The target was ferredoxin from Desulfofustis.

Target sequence: MSAFRSDGSGRSGTRRRLVVDVGACSRCGGCVELVPEIFRLRDDTGLIEIIDGAVLDEEAIAEAMKYCPEDCIYWEDE

Starting binder sequence: PPPHLRRLMPRHQRLVRRFFRFLAENLGMRYLLGVPVDEMSAAELDRLMDDVRREIRRSRSPFRRQAESHYRMSRRIIRDAAQ

Predicted structure:
């Protein structure tokens, strides 16, 4: 589970976490091609995952979300 | 450059080539391997995508649904670049 602190909650911070709904994912690989520093296709599972420890650049993520054909990448509160 | 001469960014070119390879390997659309994506304008690619869509929709391949998903992503990227 990947998350970073955002402006979403309060003073000491809550966070949004970045989610890939792998059940909805078509495995097109677009997010990996656009933002390889955040997304990877895991060979052993065949699933898209968020790279552990990746810096979650909001602008880069917005591009991946914009072009995701299944809308399976999103921010989740809490 | 003028809108009709705009080209895809390199990362978008790679994404479109990956899509064309997927279509060639899984839907039999092997002519797409010869398409010079890096030499074509986004507008030219956008017109080609009309033909690609038609072939995907008539395909009986078990990969047709996945191809439609890849198509939507690639077409959005190409259209954005053509504007």
């Amino acid at each position: 589970m990947s998350a970073f602190r955002s402006d979403g909650s309060g003073r000491s911070g809550t966070r949004r976490r970045l989610v890939v709904d792998v059940g909805a994912c078509s495995r097109c690989g677009g997010c990996v091609e656009l933002v390889p520093e955040i997304f990877r296709l895991r060979d052993d599972t065949g699933l898209i995952e968020i790279i552990d420890g990746a810096v979650l650049d909001e602008e880069a993520i917005a591009e991946a979300m914009k072009y995701c054909p299944e809308d399976c990448i999103y921010w989740e509160d809490e | 450059p003028p809108p009709h001469l705009r080209r895809l960014m390199p990362r978008h070119q790679r994404l479109v080539r990956r899509f064309f390879r997927f279509l060639a390997e899984n839907l039999g659309m092997r002519y797409l391997l010869g398409v010079p994506v890096d030499e074509m304008s986004a507008a030219e690619l956008d017109r080609l995508m009309d033909d690609v869509r038609r072939e995907i929709r008539r395909s009986r391949s078990p990969f047709r649904r996945q191809a439609e998903s890849h198509y939507r992503m690639s077409r959005r990227i190409i259209r954005d670049a053509a504007q």

All structures and outcomes described here were computed, not measured, with each design judged at its predicted binding interface.

## Variant 1: D80L

D80L replaced the binder's Asp80, in helix 4, which formed a salt bridge with target Lys66 and both packed against and hydrogen-bonded to target Tyr67. The substitution appeared highly detrimental to predicted binding. No reliable pose emerged, plausibly because leucine could supply neither the charge nor the hydrogen bond.

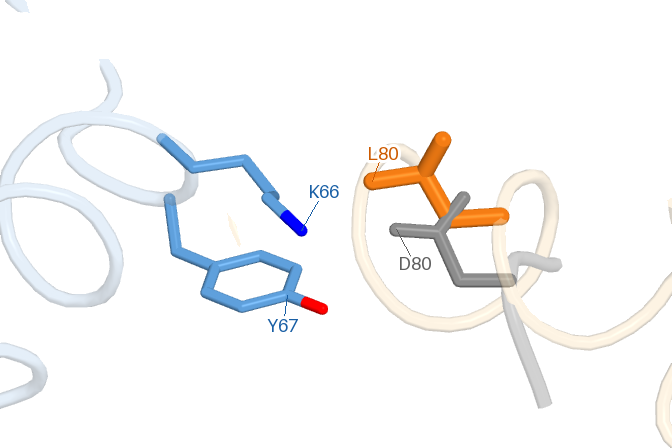
D80L beside target Lys66 and Tyr67, with the old side chain gray, the new one orange and target residues blue. Each close-up shows one of several predicted models, with close polar atoms joined by dashes; only those that persist from model to model count as bonds in the text.

## Variant 2: D80R

D80R reversed the charge of the same aspartate, the partner of target Lys66 and Tyr67. If tested, it was expected to fall far behind the incumbent, the best design so far. The binder could not be placed with confidence, perhaps because arginine and the target lysine repelled each other.

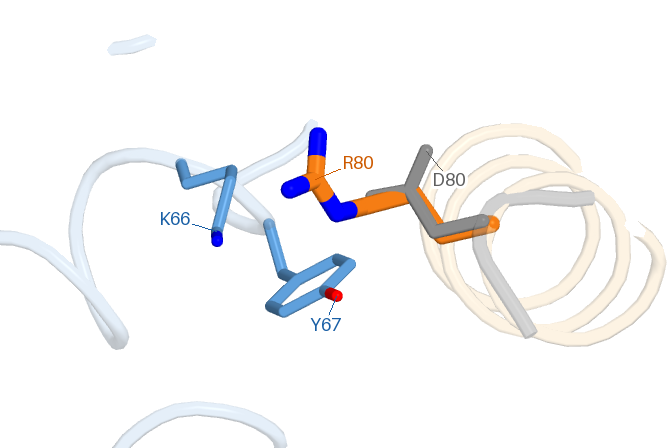
D80R with target Lys66 and Tyr67.

## Variant 3: R14I

R14I removed a helix 1 arginine that lay against target Glu33 and formed a salt bridge with it. In the model, this left the binder about as sticky as before, and the incumbent stayed. Ile14 still packed against Glu33, suggesting that the charge pair was dispensable. Elsewhere, binder Arg76 gained a salt bridge to target Asp71, and binder Met73 left target Gly30.

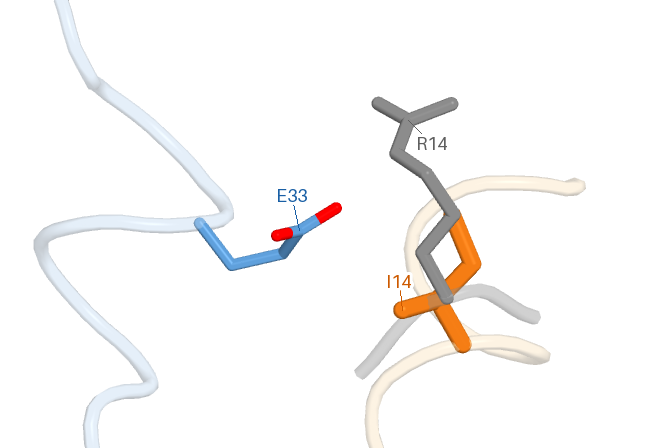
R14I with target Glu33.

## Variant 4: I77V+D80R

I77V+D80R shortened binder Ile77, which rested on target Tyr67, and replaced the aspartate that engaged target Lys66 and Tyr67. The pair was predicted to weaken binding greatly. No dependable pose was found. Since D80R alone had done the same, the effect of valine could not be separated.

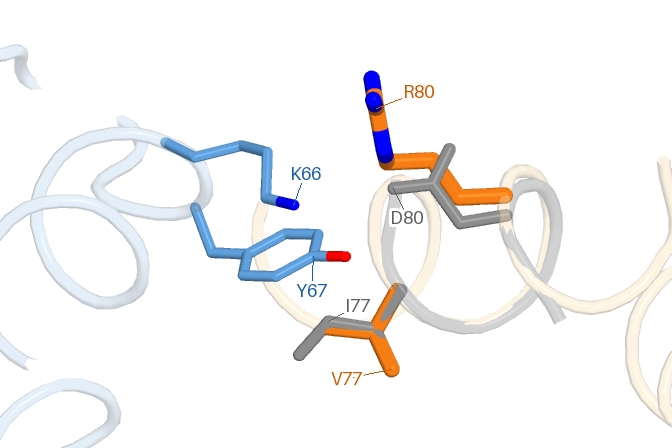
I77V+D80R with target Lys66 and Tyr67.

## Variant 5: R14H

R14H exchanged the arginine paired with target Glu33 for histidine. It appeared detrimental to computed binding. His14 kept the packing without the salt bridge, and binder Arg76 again reached target Asp71. Isoleucine had lost the same bridge harmlessly, so the ring's shape or histidine's weaker preference for helices was a likelier cause.

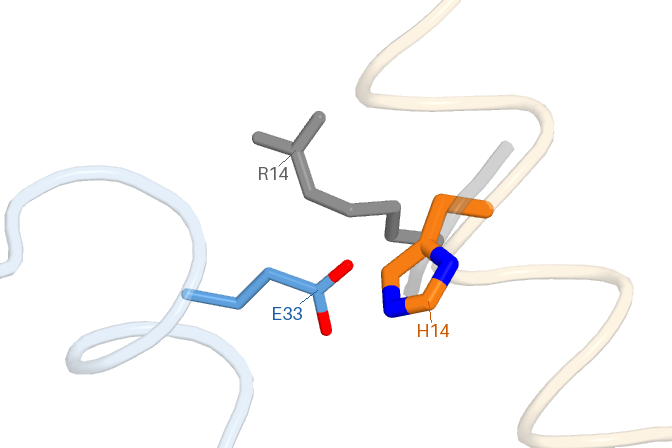
R14H with target Glu33.

## Variant 6: I77W

I77W put tryptophan where binder Ile77 packed against target Tyr67. The variant was expected to finish well behind the incumbent. Its placement on the target was uncertain, possibly because the indole was too bulky for the space beside the tyrosine.

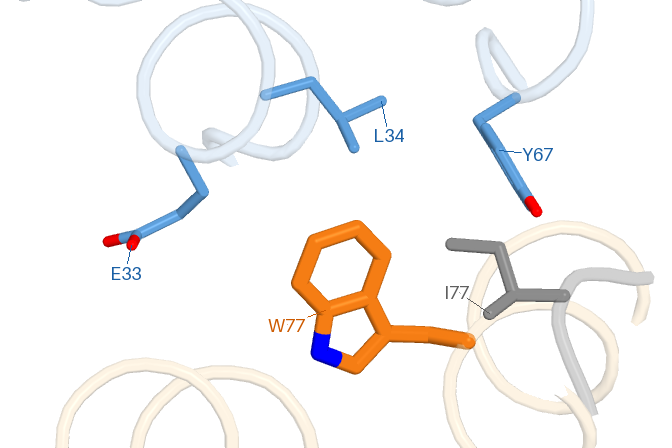
I77W with target Glu33, Leu34 and Tyr67.

## Variant 7: R76I

R76I replaced a helix 4 arginine that hydrogen-bonded to the backbone of target Lys66 and Cys68 and leaned on target Tyr67. It made the modelled binder less sticky toward the target. No trustworthy pose resulted. Isoleucine presumably lacked the reach and the donor groups to engage that backbone.

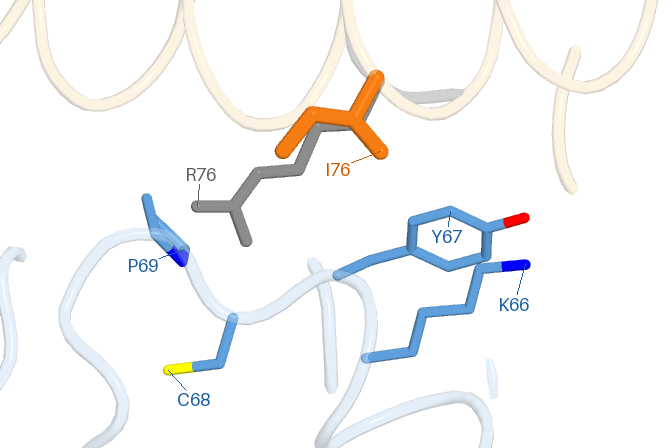
R76I with target Lys66, Tyr67, Cys68 and Pro69.

## Variant 8: D80E

D80E lengthened the acidic side chain that bound target Lys66 and Tyr67. This was predicted to weaken binding. Glu80 retained the salt bridge, hydrogen bond and packing, so the contacts did not explain the loss. The longer, more flexible chain may have cost more to hold in place.

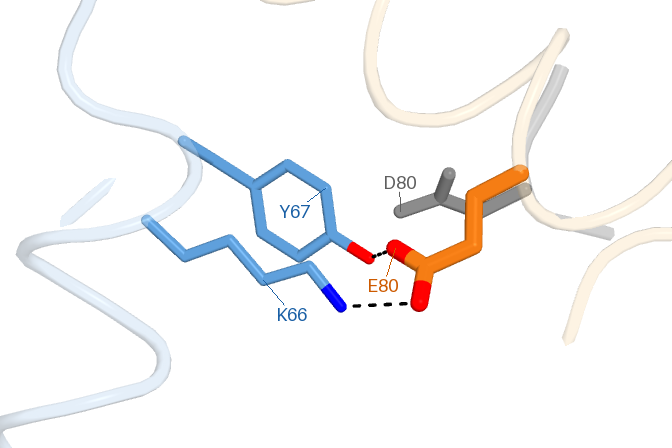
D80E with target Lys66 and Tyr67.

## Variant 9: S74V

S74V changed a helix 4 serine that had no steady contact with the target. It appeared beneficial to predicted binding and became the incumbent. Val74 made no lasting contact either, leaving the gain unexplained by the interface. Better packing within the binder was one possibility.

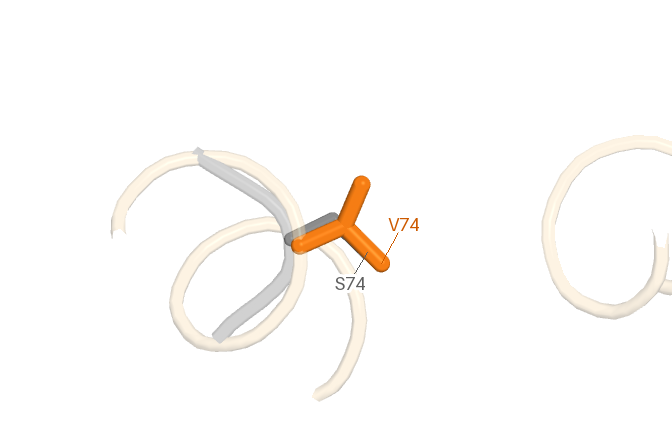
S74V, with no target residue close enough to be drawn.

## Variant 10: F19Q

F19Q replaced a helix 1 phenylalanine that did not consistently touch the target. The variant was expected to come out ahead of the incumbent and was carried forward. Gln19 only grazed target Cys28 and Pro69, but the pose shifted. Binder Leu15, Arg18 and Phe22 gained packing against target Tyr67, Gly29 and Ser26, respectively. Leu15 left target Glu33, and binder Ser69 lost its hydrogen bonds to target Ser26 and Glu70. Removing the ring may have let helix 1 settle more favorably.

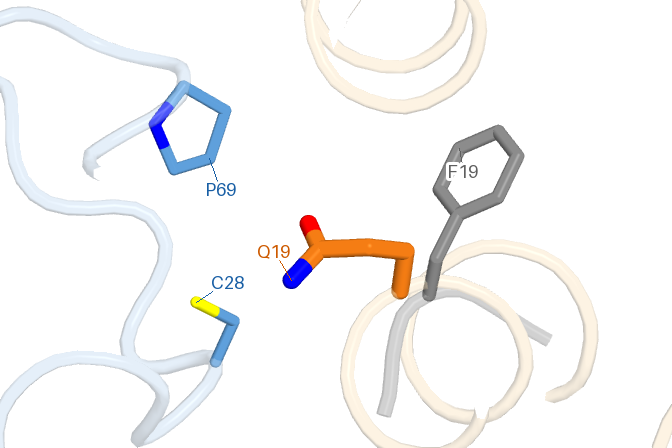
F19Q with target Cys28 and Pro69, the old binder laid onto the new pose.

## Variant 11: R18F+M73F

R18F+M73F altered both contacting helices. Binder Arg18 had hydrogen-bonded to the target's Cys28 backbone, packed against Gly29 and Glu33, and formed a salt bridge with Glu33. Binder Met73 had rested on target Tyr67, Cys68 and Pro69. The pair rendered the binder far less sticky in the prediction.

In a shifted pose, Phe18 kept the packing but lost the polar bonds, while Phe73 touched target Cys28, Gly30, Tyr67 and Pro69. Binder Leu15 came away from Gly30 and Tyr67. Either the lost bonds or the added bulk could have been responsible.

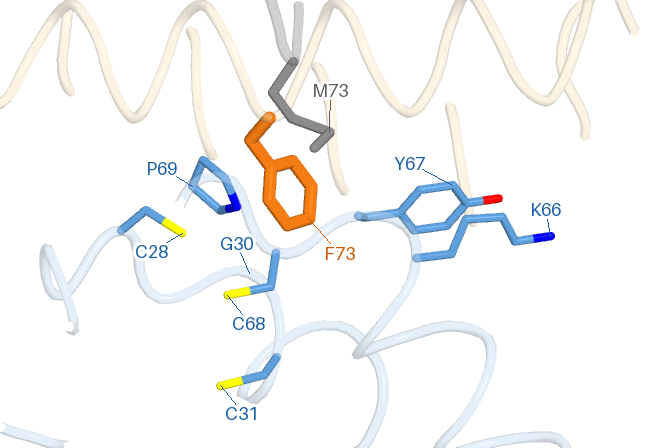
M73F with target Cys28, Gly30, Cys31, Lys66, Tyr67, Cys68 and Pro69.

## Variant 12: L15V+Q66R

L15V+Q66R changed binder Leu15, which packed against target Gly30, Leu34 and Tyr67, and binder Gln66, which merely brushed target Glu70. Together they were predicted to strengthen binding, and both were kept.

Val15 retained Gly30 and Leu34. Binder Arg66 packed against Glu70, formed a salt bridge with it and hydrogen-bonded to the target's Ala24 backbone. Binder Arg11 also reached Leu34, while binder His12 and His70 gained hydrogen bonds to target Glu63 and Glu70, respectively. A long cation suited the acidic site and a smaller residue may have eased helix 1 closer, but neither substitution was tested alone.

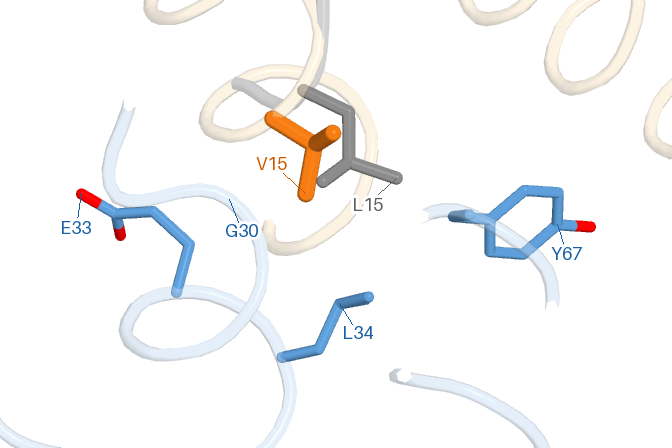
L15V with target Gly30, Glu33, Leu34 and Tyr67.

## Variant 13: R11W+H70F

R11W+H70F replaced binder Arg11, which touched target Leu34 and paired with target Glu63, and binder His70, which hydrogen-bonded to target Ser26 and Glu70 and packed against Cys28 and Pro69. The combination appeared strongly detrimental to modelled binding. The pose moved, leaving Trp11 in marginal contact with target Glu33, Leu34 and Glu63, and Phe70 against Cys28 and Gly30. Lost polar bonds probably mattered, although each substitution's share was unknown.

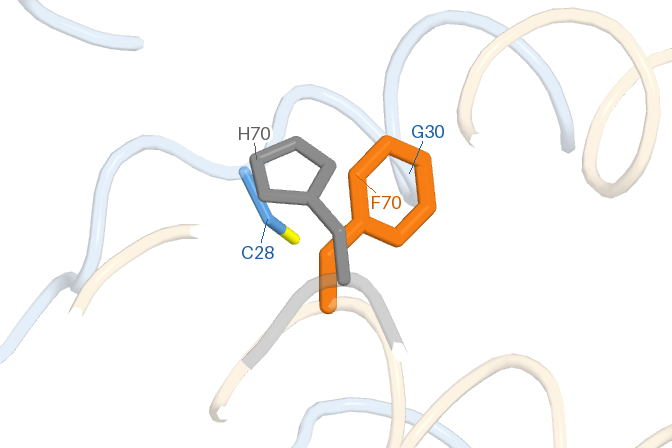
H70F with target Cys28 and Gly30, the old binder laid onto the new pose.

## Variant 14: V15Q+R66W

V15Q+R66W replaced binder Val15, seated on target Gly30 and Leu34, and binder Arg66, which engaged target Glu70 and the Ala24 backbone. The variant was expected to trail the incumbent by a wide margin. It yielded no convincing pose. A polar amide on a nonpolar patch, the loss of a charge pair, or both might have been the cause.

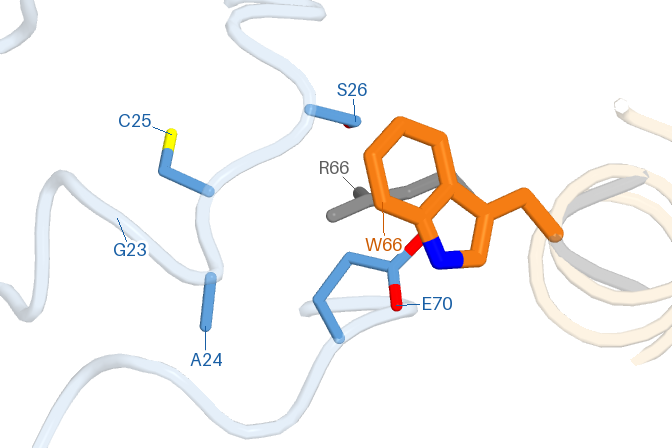
R66W with target Gly23, Ala24, Cys25, Ser26 and Glu70, the variant laid onto the earlier design's pose.

## Variant 15: R14Y

R14Y introduced tyrosine in place of the arginine that packed and paired with target Glu33. The modelled binder became much less sticky. Tyr14 still touched Glu33 without the salt bridge, but binder His70 lost its hydrogen bond to target Glu70, and binder Met73 left target Lys66. Taken with the histidine and isoleucine results, this suggested that the position tolerated rings poorly.

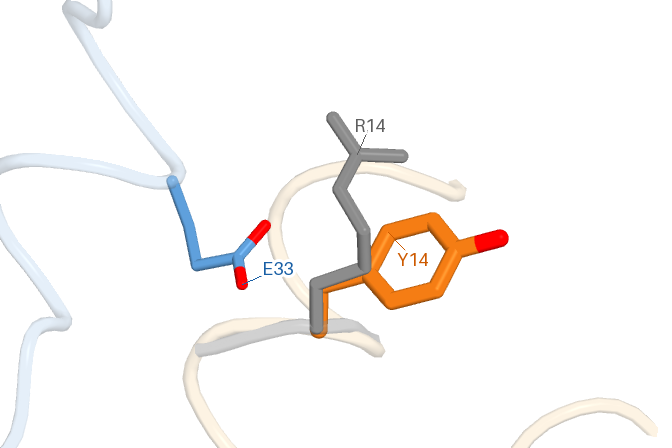
R14Y with target Glu33.

## Variant 16: M73F

M73F, this time alone, replaced the binder methionine lying along target Lys66, Tyr67, Cys68 and Pro69. It was predicted to weaken binding sharply. Phe73 left Lys66 and reached target Cys28, Gly30 and Cys31. Binder Val15 lost Gly30, binder Arg11 lost target Leu34, and binder Gln19 took over Arg18's hydrogen bond to the Cys28 backbone. The rigid ring seemed to crowd helix 1 where flexible methionine had fitted.

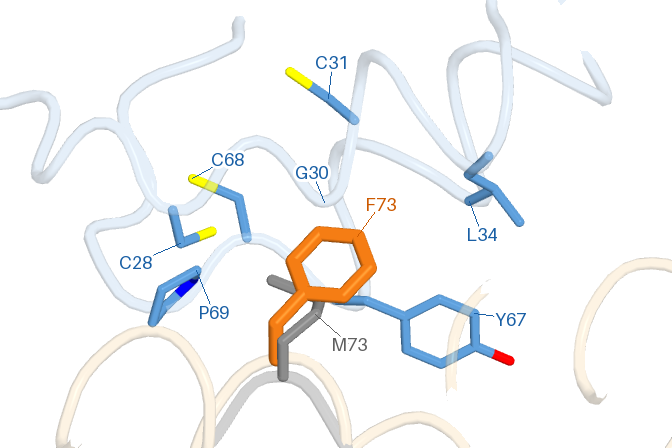
M73F with target Cys28, Gly30, Cys31, Leu34, Tyr67, Cys68 and Pro69, the old binder laid onto the new pose.

## Variant 17: Q19R

Q19R replaced the binder glutamine that lightly touched target Cys28, Gly30 and Pro69. It appeared largely inconsequential for predicted binding and was not retained. In a shifted pose, Arg19 hydrogen-bonded to the Cys28 backbone and formed a salt bridge with target Glu33, while binder Arg14 lost Glu33 entirely. The gains and losses apparently cancelled.

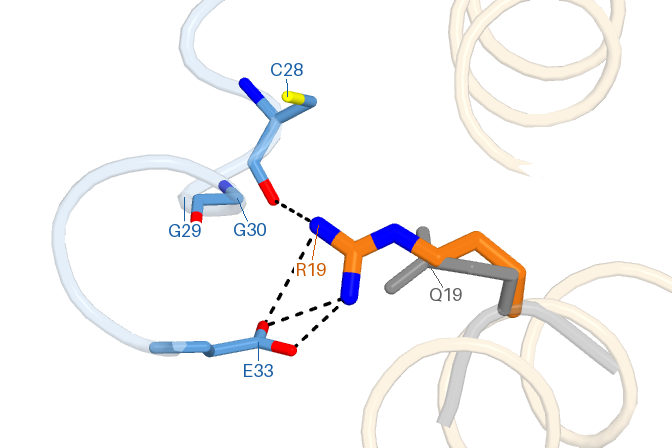
Q19R with target Cys28, Gly29, Gly30 and Glu33, the old binder laid onto the new pose.

## Variant 18: R11Y

R11Y replaced the binder arginine that packed against target Leu34 and paired with target Glu63. The variant was expected to fall behind the incumbent. Tyr11 touched both residues and hydrogen-bonded to Glu63, but the pose shifted, drawing binder Val15 off target Gly30 and binder Arg18 off target Cys28. A neutral hydrogen bond seemed an incomplete replacement for the salt bridge.

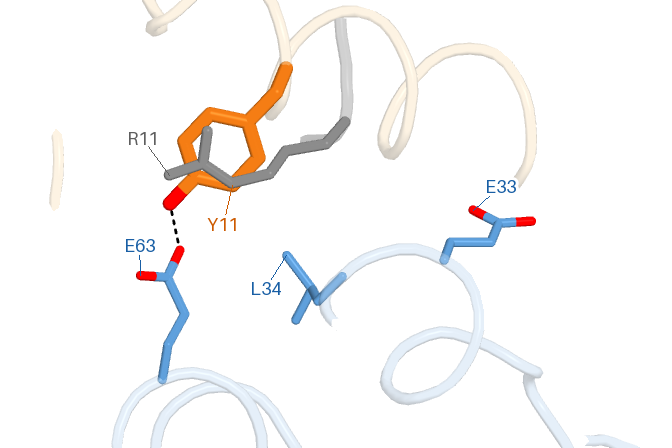
R11Y with target Glu33, Leu34 and Glu63.

## What the predictions favored

The best design was variant 12, carrying L15V+F19Q+Q66R+S74V. It had a confidently modelled interface and was predicted to bind far better than the starting design.

Final binder sequence: PPPHLRRLMPRHQRVVRRQFRFLAENLGMRYLLGVPVDEMSAAELDRLMDDVRREIRRSRSPFRRRAESHYRMVRRIIRDAAQ

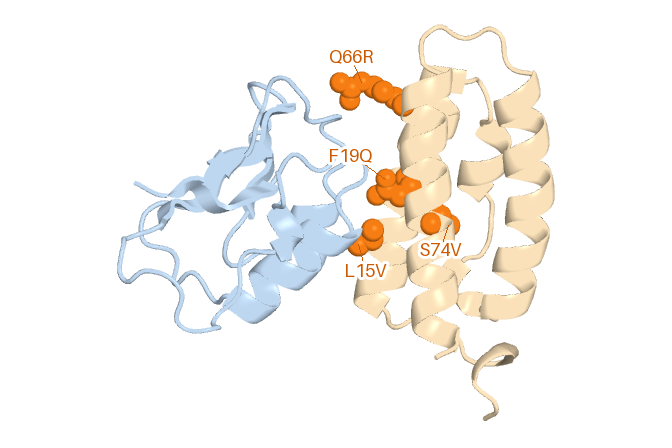
The final complex, with the target pale blue, the binder pale orange and side chains that differ from the start as orange spheres.

On binder helix 4, the predictions favored a close fit around target Lys66 to Pro69. This meant a short acid at position 80, arginine at 76 to reach the target backbone, and moderately sized nonpolar residues, Met73 and Ile77, against target Tyr67. Binder Arg66 and His70 supplied polar partners for target Glu70, though both were varied only in pairs.

On helix 1, the favored design set Arg11 and His12 against target Glu63, the small nonpolar Val15 on target Gly30 and Leu34, and Arg18 against target Glu33 and the Cys28 backbone. Position 14 accepted arginine or isoleucine. At the margins, glutamine or arginine at 19 and valine at 74 were preferred to the original residues.

The predictions argued against changing Asp80, even to glutamate, and against a nonpolar replacement for Arg76. They also disfavored new aromatic rings at the interface: every variant that introduced one was predicted to bind less well, even when the ring touched more of the target.